# Editing a nanobody against a phage protein

The target is a phage protein.

Target sequence: MSKEQIYKLLKAQEYLPGSIRWRHGSLNEHADDMDRVRFTTPEGKSYVIEYHTFLEGHKTFSDVYDIIEIDPAKQMIAG

Starting nanobody, numbered sequentially along the chain: QVQLQESGGGLVQPGGSLRLSCAASGTIVSKNLMGWYRQAPGKERELVASIFPIGALLYAESVEGRFTISRDNVKNTLYLQMNSLKPEDTAMYYCRDDDLNSWGQGTQVTVSS

A model of the two together, with the target as the first chain:
Amino acid sequence: MSKEQIYKLLKAQEYLPGSIRWRHGSLNEHADDMDRVRFTTPEGKSYVIEYHTFLEGHKTFSDVYDIIEIDPAKQMIAG
Amino acid sequence: QVQLQESGGGLVQPGGSLRLSCAASGTIVSKNLMGWYRQAPGKERELVASIFPIGALLYAESVEGRFTISRDNVKNTLYLQMNSLKPEDTAMYYCRDDDLNSWGQGTQVTVSS
Repeated sequence: MSKEQIYKLLKAQEYLPGSIRWRHGSLNEHADDMDRVRFTTPEGKSYVIEYHTFLEGHKTFSDVYDIIEIDPAKQMIAG
Repeated sequence: QVQLQESGGGLVQPGGSLRLSCAASGTIVSKNLMGWYRQAPGKERELVASIFPIGALLYAESVEGRFTISRDNVKNTLYLQMNSLKPEDTAMYYCRDDDLNSWGQGTQVTVSS
């Protein structure tokens, strides 16, 4: 599953708080205050979703800055 | 009419394990987006783990590697295996059908020495 497919699935399901916006490649001014969730596909591939939830006006937004593939088998083996 | 009934909560020492169950009726756990949420005193309810209909899994970073969400489609039951429990995991845990916006009554998990 590609990063775009994962983003679309999360967005269609409204799984992050508020309105979900794709900010991949943008400057992340909230690097020290980011939220993270792990997403695992049925094929067993794992990703960390880096996002920041905030209020703008009276609405909640979740900006997704990156979807980072994690390979637990490589991390356990590669040390 | 959807009914979600959680069980398996209790008092446990740090480092211990618990397995939560959510028996569902009026919905099919394999066809809807199902999740576990928790609420600690003085905090907002937060997502802990979810399972998508296609089988994809989502976990809060704070529980990554310690908790496992699963389902038994024959028993129509959602599970949360909680290992390496910490005091900060103390909360009321809720099962939710996200597609139907249905909540269980919750089961208390208390992690204390």

All structures and binding outcomes here come from computational prediction rather than measurement.

## Variant 1

Q: What does D98N, in the binder's CDR3, do to the starting design, which serves as the baseline?

A: D98N is predicted to weaken binding. D98 only grazes target Y15, and the uncharged N98 grazes Q13 and Y15. Elsewhere, binder I54 settles against target M1 and P42, and binder A56 against P42. These contacts do not explain the decline, and the edit is dropped.

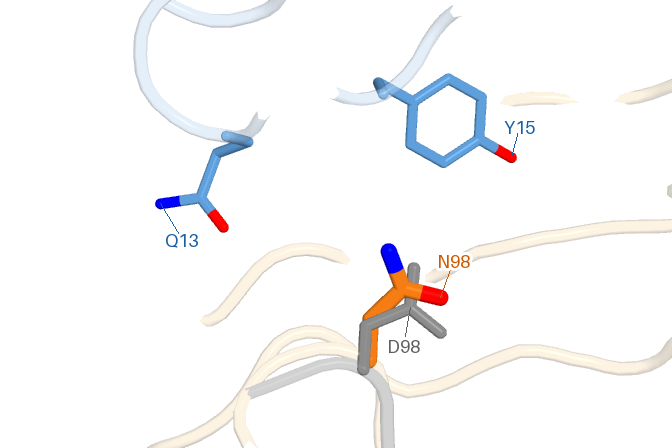
D98N near target Q13 and Y15, with the old side chain gray, the new one orange and target residues blue. Throughout, dashed lines are the polar contacts of just the one model drawn; the discussion ignores those that don't recur across predictions.

## Variant 2

Q: How does the binder fare with L33I/A56L/Y59M, spanning CDR1 and CDR2?

A: Computed binding goes down sharply. In the baseline, L33 lies against target Q13 and Y15, A56 against F39, and Y59 forms a backbone hydrogen bond with R38. The variant has no reliable placement on the target. Leucine may be too large at 56, but the three edits cannot be separated.

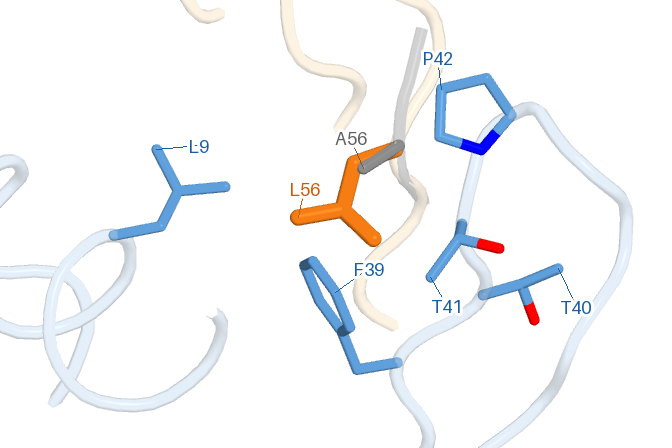
A56L laid onto the baseline pose, near target F39, T40 and P42.

## Variant 3

Q: What follows from L58I in the binder's CDR2?

A: This variant is expected to be a much weaker binder. L58 nestles among target Y15, V37 and F39, a hydrophobic patch, whereas the model cannot settle on a position for the variant. Isoleucine is similarly greasy but branches closer to the backbone. The contacts do not show why so modest a change costs so much in this background.

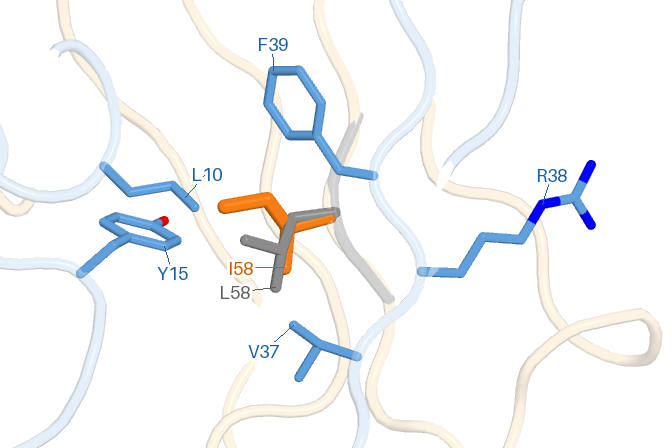
L58I laid onto the baseline pose, near target Y15, V37 and F39.

## Variant 4

Q: And L58R, at the same position?

A: L58R is predicted to weaken binding greatly, and no dependable complex emerges. Arginine would bring a long, charged side chain to the place where leucine meets target Y15, V37 and F39. Burying a charge on that hydrophobic surface is a plausible cause.

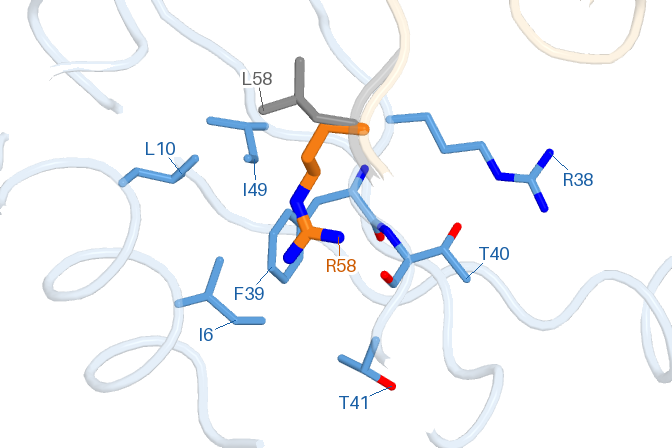
L58R laid onto the baseline pose, near target L10, R38 and F39.

## Variant 5

Q: What is the effect of L33F/F52L/L57K, in CDR1 and CDR2?

A: Computed binding falls steeply. Binder L33 and F52 both rest on target Q13 and Y15, with F52 also covering L9 and F39, while L57 hydrogen-bonds to T40 through the backbone. The variant's placement is uncertain. Moving the aromatic ring from 52 to 33 may spoil the fit, though L57K could also contribute.

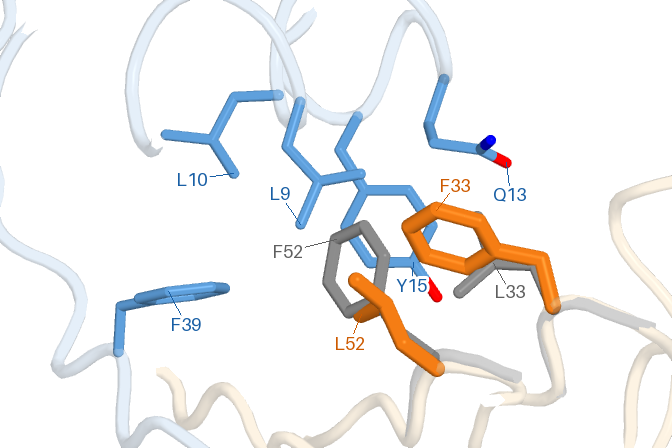
F52L and L33F laid onto the baseline pose, near target L9, Q13, Y15 and F39.

## Variant 6

Q: How does D98E, in CDR3, compare with the baseline?

A: D98E is expected to make a far weaker binder, with no trustworthy docking position. Glutamate keeps the negative charge and adds one carbon. The faint contact of D98 with target Y15 does not explain this, but since asparagine also fares worse, both length and charge may matter.

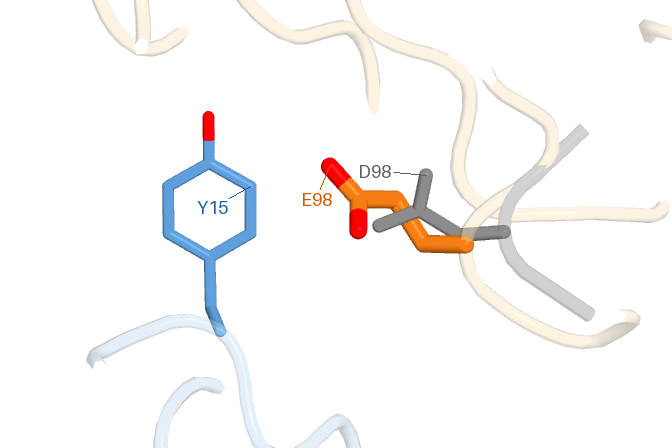
D98E beside target Y15.

## Variant 7

Q: What happens with L33T/F52H/I54L, in CDR1 and CDR2?

A: Computed binding goes down a long way, and the model finds no convincing arrangement. Binder L33 and F52 normally cover target Y15 and Q13, while I54 skims M1, L9 and P42. More polar residues at 33 and 52 may suit this largely hydrophobic surface poorly, but no edit is isolated.

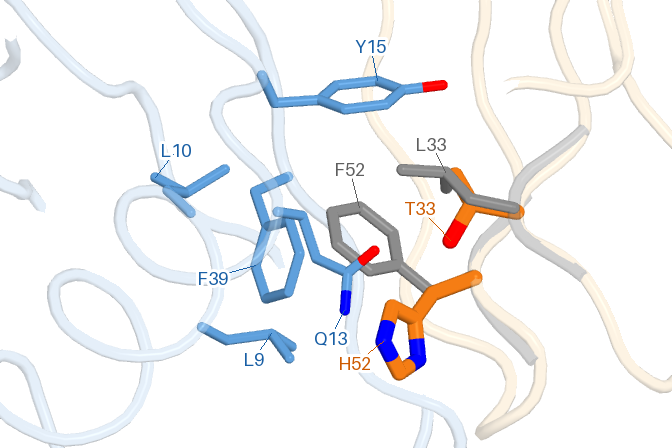
F52H and L33T laid onto the baseline pose, near target L9, Q13, Y15 and F39.

## Variant 8

Q: What does Y59D do in CDR2?

A: Y59D is predicted to strengthen binding. Y59 holds target R38 through a backbone hydrogen bond. D59 keeps that bond, lies against the arginine and forms a salt bridge with it, which probably explains the gain.

Binder E64 gives up its own salt bridge to R38, and binder L33 loses its close contact with Q13. Meanwhile, binder I54 closes onto M1 and P42, and A56 onto P42. This variant becomes the baseline.

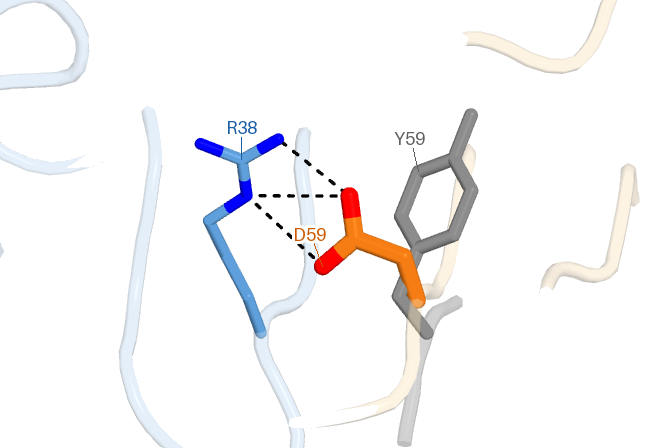
Y59D beside target R38.

## Variant 9

Q: With D59 in place, what comes of G55Q in CDR2?

A: Computed binding drops heavily. Binder G55 only brushes target P42, and the variant cannot be placed with confidence. Glycine allows backbone angles that other residues resist, so the cost may lie in the shape of the loop.

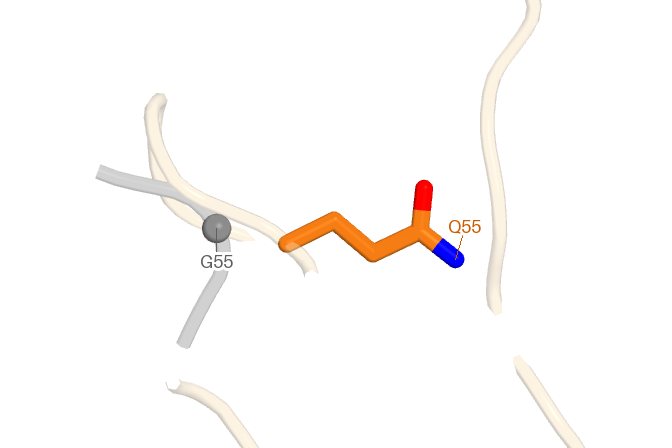
G55Q laid onto the baseline pose, with no target residue close enough to be drawn.

## Variant 10

Q: What about G55V?

A: This too is expected to be a much weaker binder, and its position on the target is unresolved. Valine could offer target P42 more hydrophobic surface than glycine does. With a polar and a nonpolar replacement both faring badly, the loop probably needs glycine's flexibility or small size.

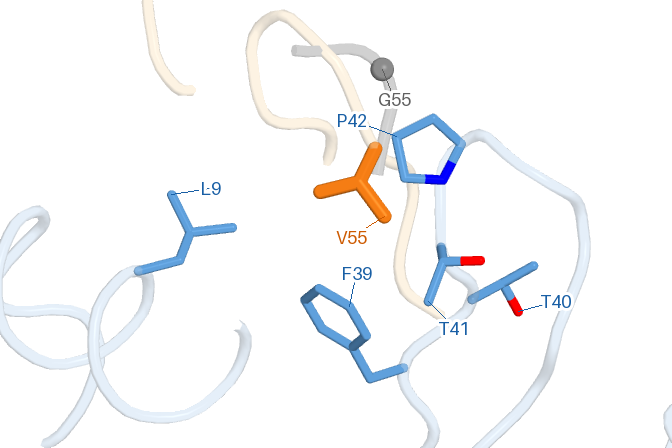
G55V laid onto the baseline pose, near target L9, F39 and P42.

## Variant 11

Q: How does S50T/L57I/L58F, all in CDR2, turn out?

A: The combination is predicted to weaken binding severely, leaving no reliable complex. In the baseline, S50 hydrogen-bonds to target Y15, L57 pairs with the T40 backbone, and L58 contacts Y15 and V37. Extra bulk at 50 and 58 might crowd Y15, though the loss cannot be assigned to one edit.

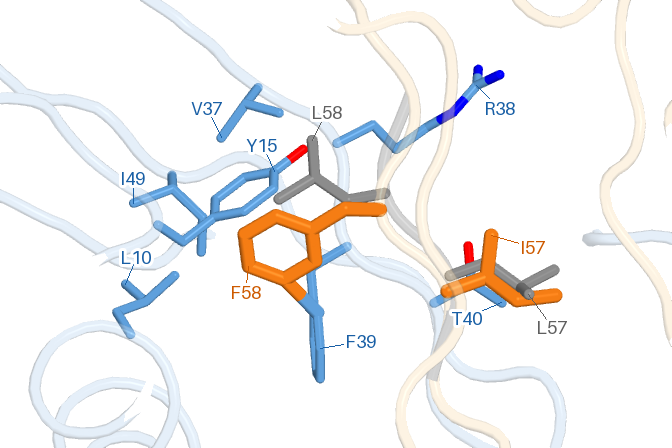
L58F and L57I near target Y15, V37, F39 and T40.

## Variant 12

Q: What is the result of A56M in CDR2?

A: Computed binding goes down greatly, and the variant has no well-defined placement. Binder A56 tucks its methyl group against target F39 and P42. Methionine probably needs more room than this spot offers, which also fits variant 2, where leucine is among the edits.

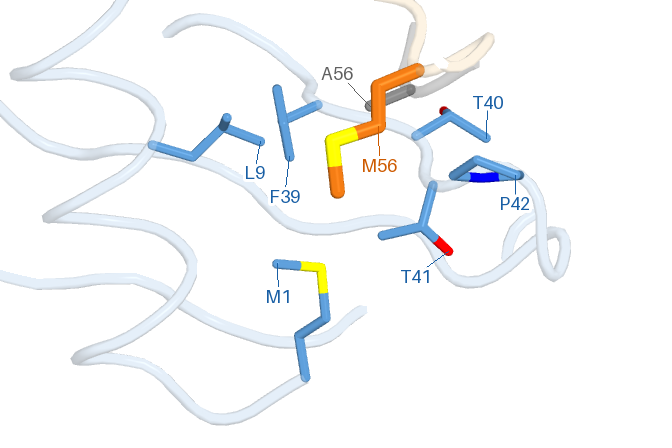
A56M near target M1, F39 and P42.

## Variant 13

Q: How does I28D/I54N/L58I, in CDR1 and CDR2, affect the baseline?

A: The variant is expected to be a stronger binder. Binder position 28 makes no lasting target contact before or after. I54 presses on target M1, L9 and P42, whereas N54 only skims them. I58 keeps the contacts of L58 with Y15 and V37 and adds F39.

Fuller coverage of that hydrophobic patch may help, but the edits arrive together. L58I alone fares badly in variant 3, so its effect appears to depend on the surrounding sequence. All three edits enter the baseline.

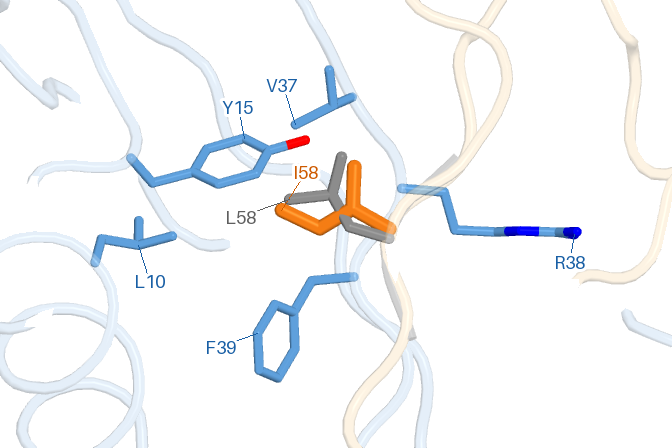
L58I near target Y15, V37 and F39.

## Variant 14

Q: What does the reversal N54I do?

A: Computed binding stays about the same. Binder I54 restores close contact with target M1, L9 and P42, which N54 touches only lightly. That contact seems to add little, and I54N is unlikely to account for the previous gain. The baseline keeps N54.

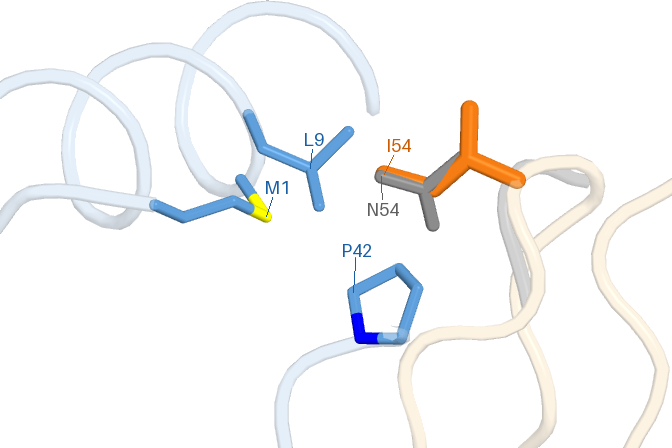
N54I beside target M1, L9 and P42.

## Variant 15

Q: What follows from L33P in CDR1?

A: L33P is predicted to weaken binding. Binder L33 leans on target Y15, while P33 loses that contact and just grazes Q13. Proline probably lacks the reach to cover the tyrosine ring, and it may also constrain the backbone.

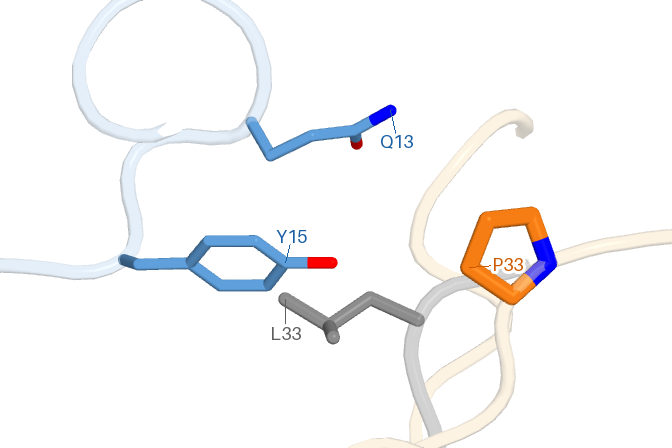
L33P near target Q13 and Y15.

## Variant 16

Q: How does the binder respond to N54V/I58L/D59Y in CDR2?

A: Computed binding goes down sharply. V54 rests on target P42 in place of the light contacts of N54, and L58 meets Y15, V37 and F39 just as I58 does. Y59 keeps the backbone bond to target R38 but loses the salt bridge, while binder E64 comes to lie against that arginine. The lost charge pair is a likely contributor, given variant 8, though it is not isolated here.

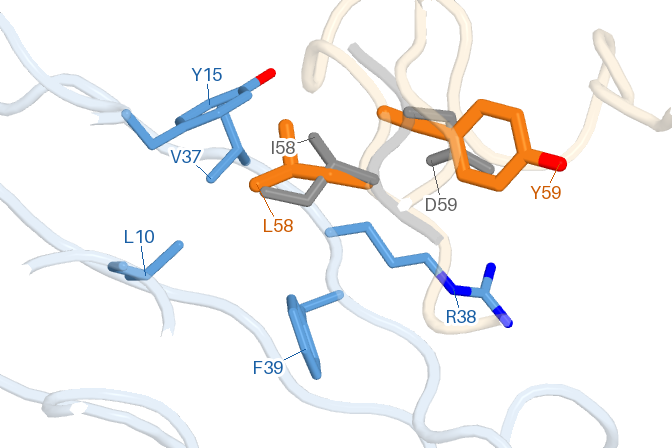
I58L and D59Y near target Y15, V37, R38 and F39.

## Variant 17

Q: What is the effect of F52Y in CDR2?

A: F52Y is expected to give a much weaker binder. F52 contacts target L9, Q13 and Y15, whereas Y52 keeps only Q13 and Y15. Binder N54 gains contact with P42. The added hydroxyl may fit poorly on this hydrophobic surface and shift the ring away from L9.

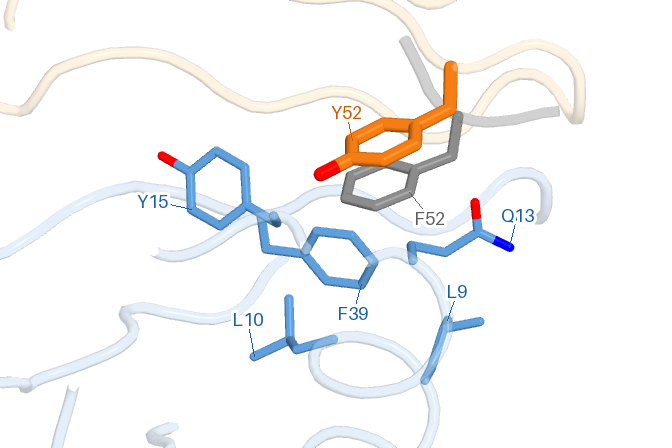
F52Y near target L9, Q13 and Y15.

## Variant 18

Q: What does D28T do in CDR1?

A: Computed binding is essentially unchanged. Neither D28 nor T28 keeps a steady contact with the target, which suggests that the charge here matters little. The baseline retains D28.

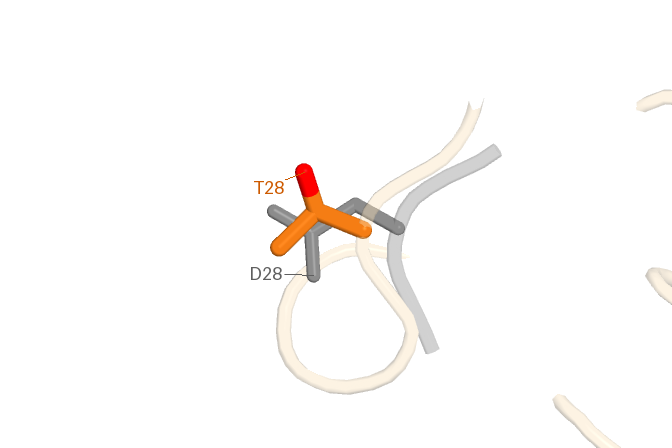
D28T, with no target residue close enough to be drawn.

## The final design

The best design is variant 13, which carries I28D/I54N/L58I/Y59D. It is predicted to bind far more strongly than the starting nanobody, although the modelled interface is only moderately certain.

Final sequence: QVQLQESGGGLVQPGGSLRLSCAASGTDVSKNLMGWYRQAPGKERELVASIFPNGALIDAESVEGRFTISRDNVKNTLYLQMNSLKPEDTAMYYCRDDDLNSWGQGTQVTVSS

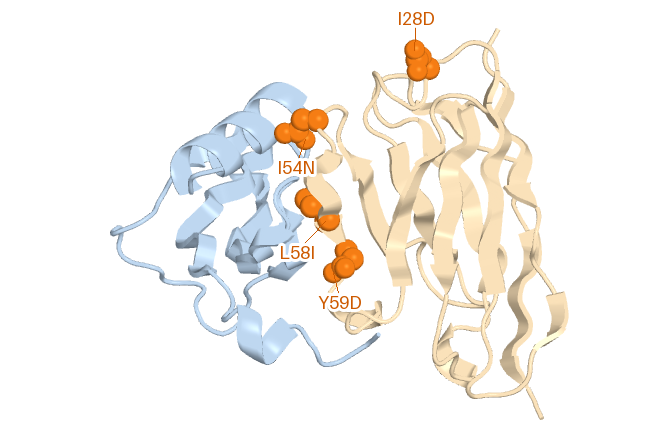
The final complex, with the target pale blue, the binder pale orange and the side chains that differ from the start as orange spheres.

## What this target wants

The predictions favor an interface carried mainly by CDR2, with close cover around target Y15. Binder L33 and F52 supply hydrophobic surface there, with F52 also reaching L9, and S50 adds a hydrogen bond. Position 58 suits an aliphatic side chain against target Y15, V37 and F39, with isoleucine favored only alongside the other final edits.

Along the target's strand, binder L57 and D59 make backbone hydrogen bonds to T40 and R38, and framework E61 rests on R36. The best-supported gain comes from aspartate at 59, opposite the positive charge of R38.

The predictions also favor keeping G55, a small A56 and, for reasons the contacts leave unclear, D98. Binder positions 28 and 54 tolerate the single edits tried. The changes to avoid are bulk at 55 or 56, arginine at 58, tyrosine at 52 and proline at 33.